Engineer: The target is the mycothiol-dependent maleylpyruvate isomerase metal-binding domain-containing protein from Amycolatopsis.

Target sequence: MTPVHGVGFADGTRLLEGSIVYALVVLTDISDADLERSTPCSEWNLRELLWHVNESMADLHEGIVTGGVELFEVVRGATVPAPMRMAEPRGTAQVLASRLLSVVSMRGSSPSVSIGDRPLDGGVAASVGAIEVAAHAWDISHACGHNLDVPKQLARDLLELSHDVIPEPHRSPFFAPPVKVGPSASETDKFVAFLGRMPG

Starting minibinder: MATEEEQLKNQARYALTAELTEEIVKIYPILTEEEKEKLNEAERNVILAKAEKNDEELDKRIEELKKLIEEIKESK

Modelled complex:
Amino acid sequence: MTPVHGVGFADGTRLLEGSIVYALVVLTDISDADLERSTPCSEWNLRELLWHVNESMADLHEGIVTGGVELFEVVRGATVPAPMRMAEPRGTAQVLASRLLSVVSMRGSSPSVSIGDRPLDGGVAASVGAIEVAAHAWDISHACGHNLDVPKQLARDLLELSHDVIPEPHRSPFFAPPVKVGPSASETDKFVAFLGRMPG
Amino acid sequence: MATEEEQLKNQARYALTAELTEEIVKIYPILTEEEKEKLNEAERNVILAKAEKNDEELDKRIEELKKLIEEIKESK
């Protein structure tokens, strides 16, 4: 029996799909009253964090689409109108997440649509996206007091992947130092603590 | 492994759910709190069916969400 390899960039798309589903569940639990709450991201209240997440998901969708997705998806990649994005950050997040999920869930074909254009490394982009989306969904849930954990296996896989995405020499100043957790810490707590968040 | 046809059906399902969410965003300012709660539950059911990759349940929940949105819009 051969050893099973751990999680790497080749798993990025699968993990991004899981992260988007987690984010969608989290988004159904927030309300307009929550938008001014502070978040674990000290730079942003919840409204501002949602704008950041929306920009990140839109950028990731565009990167995946230009990296060789099916042509009919390009037409459907048209964005949520700017007035809607400004007025309804939660609803915009749900639309953008659903559109990104559509592209990610159905990738099974070869990338690249032209010889003159170099494809984005989809596995790396998806891996960064998987970690960012899950981490910010956790921030959102905990800012609102809902404390919905990342699914156990997803959190375990994302933690393993994070060691490749966040190499120690370049961690500071982009991430706070990892937070120590006890041996009984949940897989979610281990994951977010590695990213510099205070679990709980 | 999903066939090309199955992949296109799944893409259409996910695209439709995004379209329905866009409709909710457009009408959100005129929704009552009861309507918001009903729509949130219907959206959650769609999302959970996606997570479980249960196509039959997903189609059912999408249709329920679509009907709920139509009913609310007609009541206005």

Analyst: Every structure and change in binding discussed here is predicted, not measured.

Engineer: The first step is E22R, in the binder's first helix. Glu22 rests against the target's Val95 and forms a salt bridge with Arg99. What does reversing the charge do?

Analyst: Predicted affinity is lower, and the variant cannot be placed reliably on the target. An arginine here probably repels Arg99. Glu22 stays.

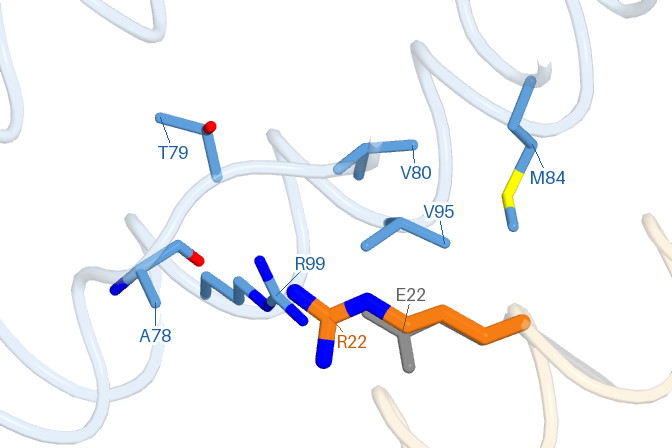
E22R laid onto the earlier design's pose, with the old side chain gray, the new one orange and target residues, including Val95 and Arg99, blue. Throughout, dashed lines are the polar contacts of just the one model drawn; the text counts only contacts that most of the models share.

Engineer: What about N10M? Asn10, also in the first helix, has no consistent contact with the target.

Analyst: It comes out behind the starting design in the prediction and is dropped. No dependable binding arrangement emerges, and the contacts don't explain the loss.

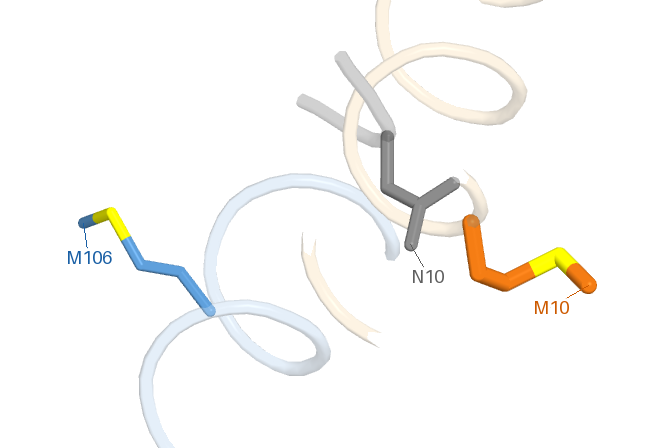
N10M with the target's Met106.

Engineer: A18R puts a long, positive side chain where the binder's Ala18 grazes the target's Val95, Ser98 and Arg99. How does it fare?

Analyst: It is predicted to weaken binding, so Ala18 stays. The new contacts are uncertain, but arginine may crowd the target helix while bringing a like charge close to Arg99.

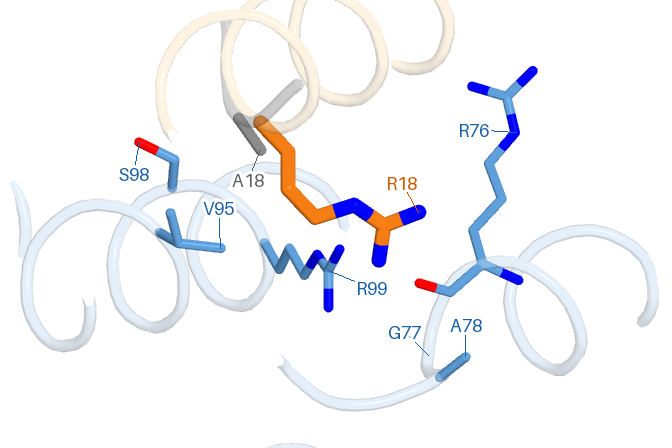
A18R overlaid on the earlier pose, with target residues including Val95, Ser98 and Arg99.

Engineer: In the second helix, E43D shortens Glu43, which lightly contacts the target's Arg90 and Gln94. What happens?

Analyst: Predicted affinity drops, and the binder's position becomes unclear. Since the charge is unchanged, reach may be what matters near those polar side chains. Glutamate is retained.

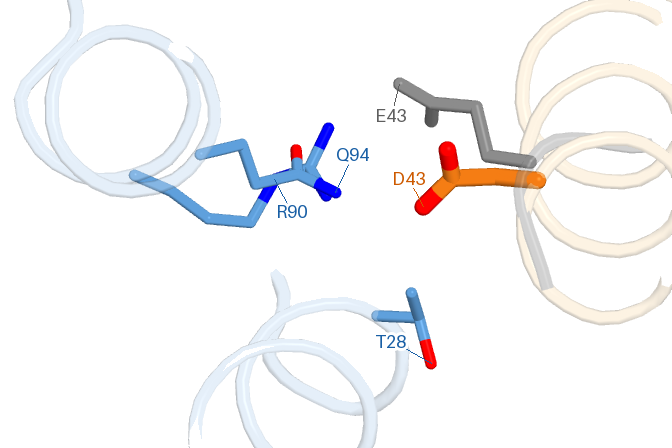
E43D overlaid on the earlier pose, with the target's Thr28, Arg90 and Gln94.

Engineer: Gln11, in the first helix, lies against the target's Met106. What does Q11K do?

Analyst: It falls behind in the prediction and is set aside. There is no trustworthy model of its contacts, though a charged tip may be a poor neighbor for the nonpolar methionine.

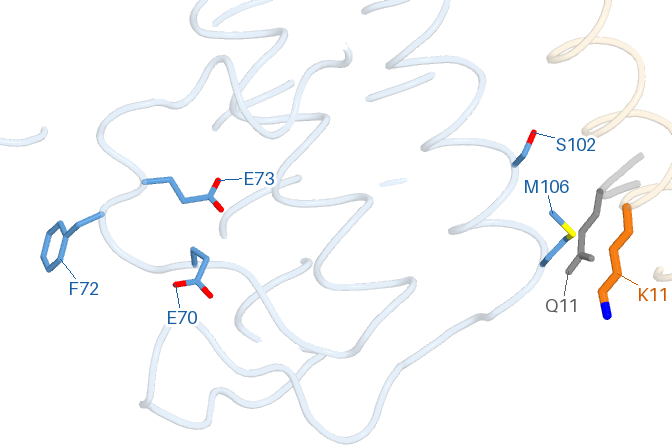
Q11K with target residues including Ser102 and Met106.

Engineer: A51G removes a methyl group from the second helix, where Ala51 just brushes the target's Val21. And the result?

Analyst: Lower predicted affinity, with no settled placement on the target. Glycine may loosen the helix, and it gives up a small nonpolar contact. Ala51 remains.

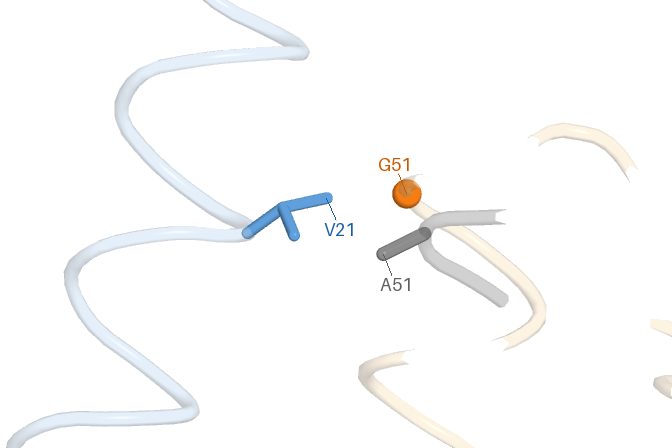
A51G with the target's Val21.

Engineer: R44E reverses the charge of the binder's Arg44, which forms a salt bridge from the second helix to the target's Asp29. How does that compare?

Analyst: The edit is predicted to weaken binding and is not kept. The bound arrangement is uncertain, but the likely cause is that attraction to Asp29 turns into repulsion.

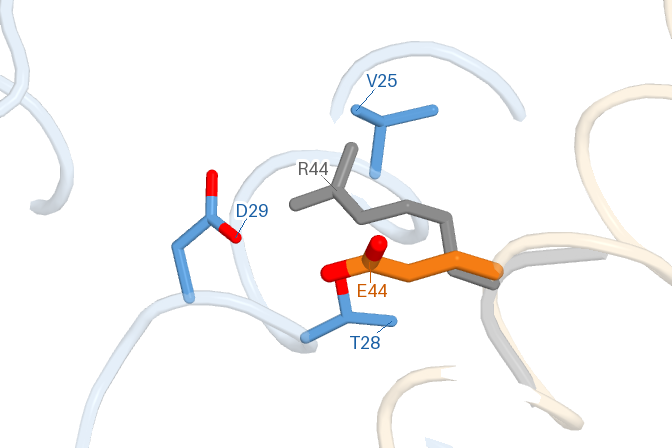
R44E overlaid on the earlier pose, with the target's Val25, Thr28 and Asp29.

Engineer: Q11L makes binder position 11 nonpolar, where glutamine meets the target's Met106. What follows?

Analyst: It comes out behind in the prediction, without a reliable fit to the target. Hydrophobicity alone doesn't seem to satisfy this site, which may need a polar group of suitable shape. Gln11 stays.

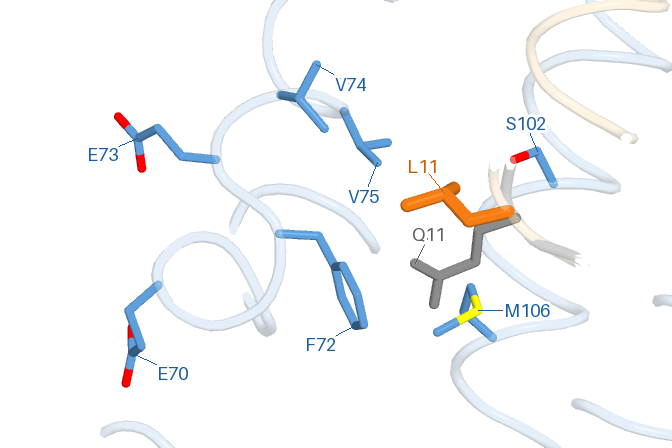
Q11L with target residues including Phe72, Ser102 and Met106.

Engineer: E22T puts a short, neutral residue in place of Glu22, the partner of the target's Val95 and Arg99. How does it do?

Analyst: Predicted affinity is lower, so the starting sequence is still the best design so far. The variant's contacts are unresolved. Threonine cannot make the salt bridge, but that need not be the cause, since its branching next to the backbone also suits helices poorly.

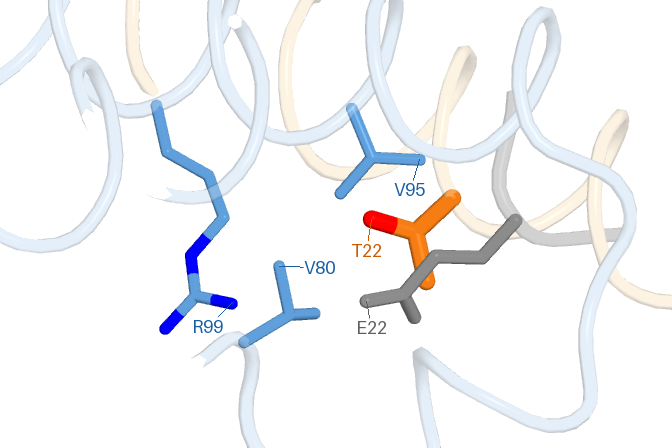
E22T with the target's Val80, Val95 and Arg99.

Engineer: Q11H brings a ring to the spot where the binder's Gln11 touches the target's Met106. What does that give?

Analyst: It is predicted to strengthen binding and becomes the best design so far. His11 sits against Met106 and Ser102 of the target, hydrogen bonding to that serine's backbone and side chain. Elsewhere, the binder's Asn40 gains a hydrogen bond to the target's Arg90. A compact polar ring probably combines packing and hydrogen bonding in a way that lysine and leucine cannot.

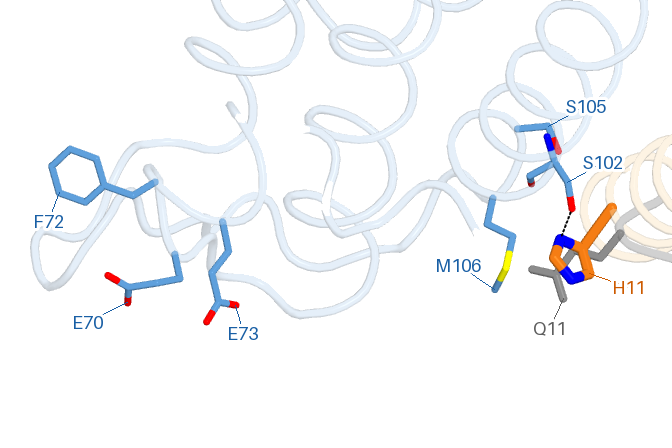
Q11H with target residues including Ser102, Ser105 and Met106.

Engineer: In that design, Lys50 of the second helix leans on the target's Val21 and Leu101. What about K50M?

Analyst: Predicted affinity is much higher, and the edit is carried forward with His11. Met50 contacts Leu101 but not Val21, and the binder's Arg44 loses a hydrogen bond to the backbone of the target's Thr28. The contacts alone therefore don't explain so large a gain. Plausibly, methionine covers this nonpolar patch without the cost of drawing a charge away from water.

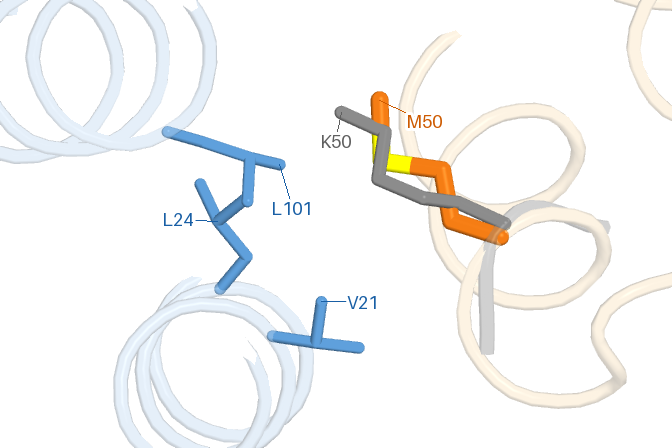
K50M with the target's Val21, Leu24 and Leu101.

Engineer: Next door on the binder, A49S adds a hydroxyl to Ala49, which makes no lasting contact with the target. Does it matter?

Analyst: The prediction is about level with the best design so far. Ser49 finds no steady partner either, presumably because it lies outside the interface. The edit is not adopted.

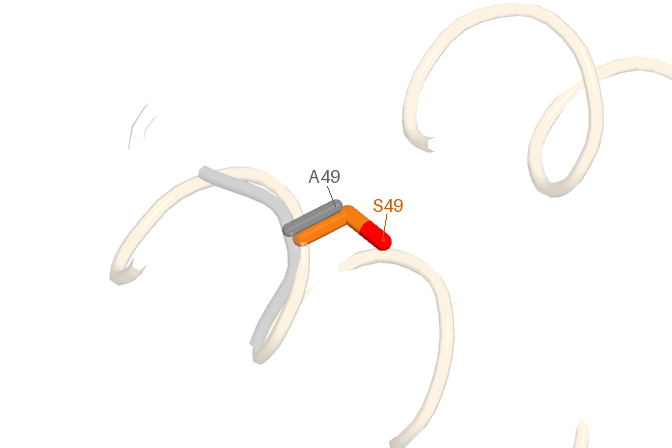
A49S, with no target residue near enough to be drawn.

Engineer: A15K lengthens Ala15, a first-helix residue that only skims the target's Ser102. What is the effect?

Analyst: Predicted affinity is essentially unchanged. Lys15 has the same marginal contact with Ser102, so its extra length may simply extend into solvent. Ala15 stays.

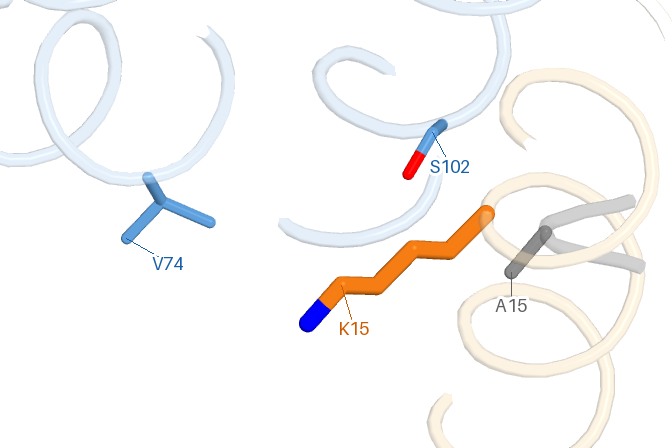
A15K with the target's Val74 and Ser102.

Engineer: E19D shortens Glu19, which sits in the first helix with no regular target partner. How does it come out?

Analyst: Ahead in the prediction, so it joins His11 and Met50 in the best design so far. Asp19 forms a salt bridge with the target's Arg99. The shorter side chain may hold its charge in a more useful position, with less flexibility to give up.

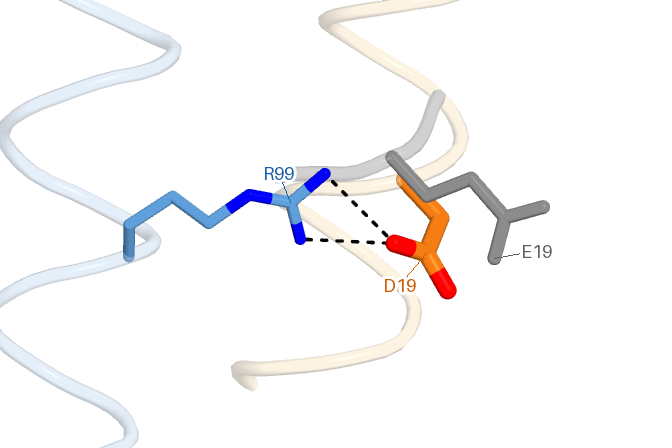
E19D with the target's Arg99.

Engineer: With Asp19 in place, E22A trims the binder's Glu22, which still touches the target's Val95 and pairs with Arg99. What happens?

Analyst: Predicted binding is about the same, and Glu22 is kept. Ala22 still meets Val95, but both its position and Asp19 lose their salt bridges to Arg99, so those look dispensable here. Alanine favors helices and carries no positive charge, which may separate it from threonine and arginine, although those edits are made on the starting sequence.

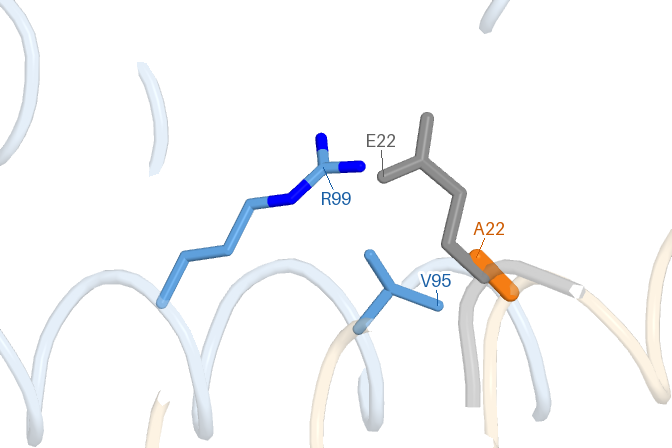
E22A with the target's Val95 and Arg99.

Engineer: Y14F removes the hydroxyl from the binder's Tyr14, which lies across the target's Leu101, Ser102 and Ser105. What does the prediction say?

Analyst: There is no appreciable change in predicted affinity. Phe14 covers the same residues, suggesting that the ring does the work. Tyr14 remains.

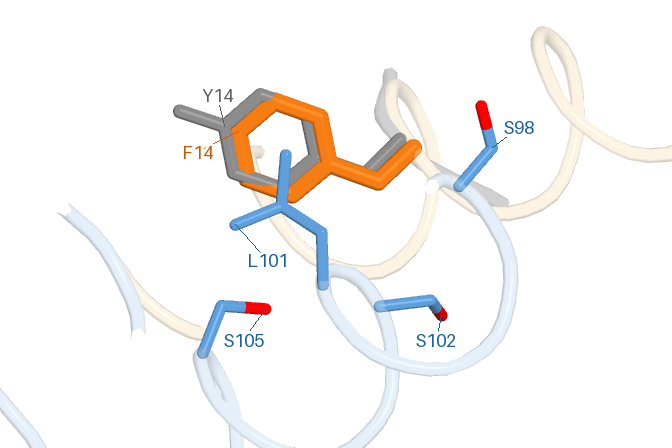
Y14F with the target's Ser98, Leu101, Ser102 and Ser105.

Engineer: T21E puts a longer, acidic side chain in the first helix, where Thr21 nestles against the target's Gln94 and Val95. How does it fare?

Analyst: Predicted affinity is higher, and the edit is kept. Glu21 preserves those contacts and adds a hydrogen bond to the target's Ser98. Its reach probably allows that bond, and replacing threonine may also steady the helix.

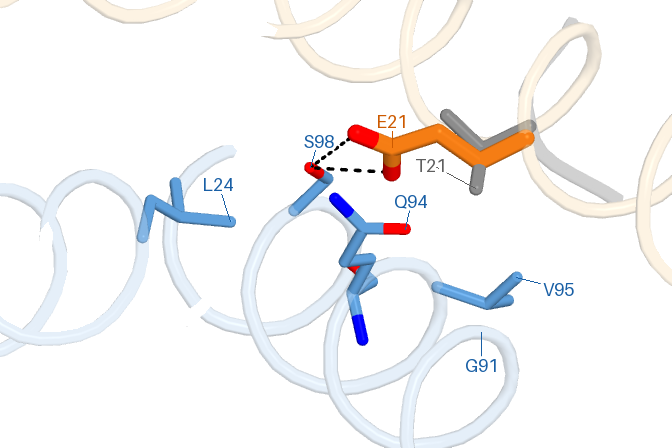
T21E with target residues including Gln94, Val95 and Ser98.

Engineer: Which design is best overall?

Analyst: The one carrying Q11H, E19D, T21E and K50M. Its predicted affinity is far higher than that of the starting design, and its interface is modelled with confidence.

Final sequence: MATEEEQLKNHARYALTADLEEEIVKIYPILTEEEKEKLNEAERNVILAMAEKNDEELDKRIEELKKLIEEIKESK

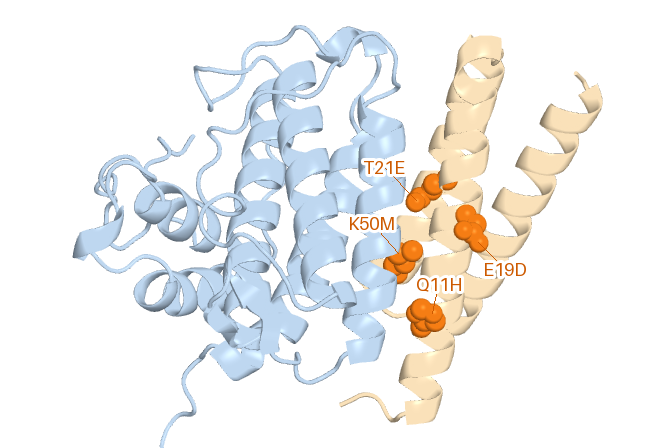
The whole final complex, with the target pale blue, the binder pale orange and the side chains that differ from the start as orange spheres.

Engineer: So what does this target want from a binder?

Analyst: The predictions favor a first helix that follows the target from Gly91 to Met106, mixing packing with hydrogen bonds to serines. That means histidine at binder position 11 for Ser102 and Met106, an aromatic ring at 14, a small residue at 18, and glutamate at 21 to reach Ser98. Position 22 accepts glutamate or alanine against Val95. Aspartate is favored at 19, though its salt bridge is absent from the final model, leaving the reason uncertain.

On the second helix, they favor methionine at 50 against the target's Leu101, the edit with the largest predicted gain, along with arginine at 44 for Asp29 and glutamate at 43 for Gln94. The binder's Ile47 covers the target's Leu24, Val25 and Thr28, and its Asn40 hydrogen bonds to Thr28 and Arg90, though no edit tests either.

The predictions argue against arginine at binder positions 18 or 22 near the target's Arg99, an acid at 44 facing Asp29, lysine or leucine at 11, methionine at 10, and a shorter acid at 43. They also disfavor threonine at 22 and glycine at 51, both of which may unsettle the helices that carry the interface.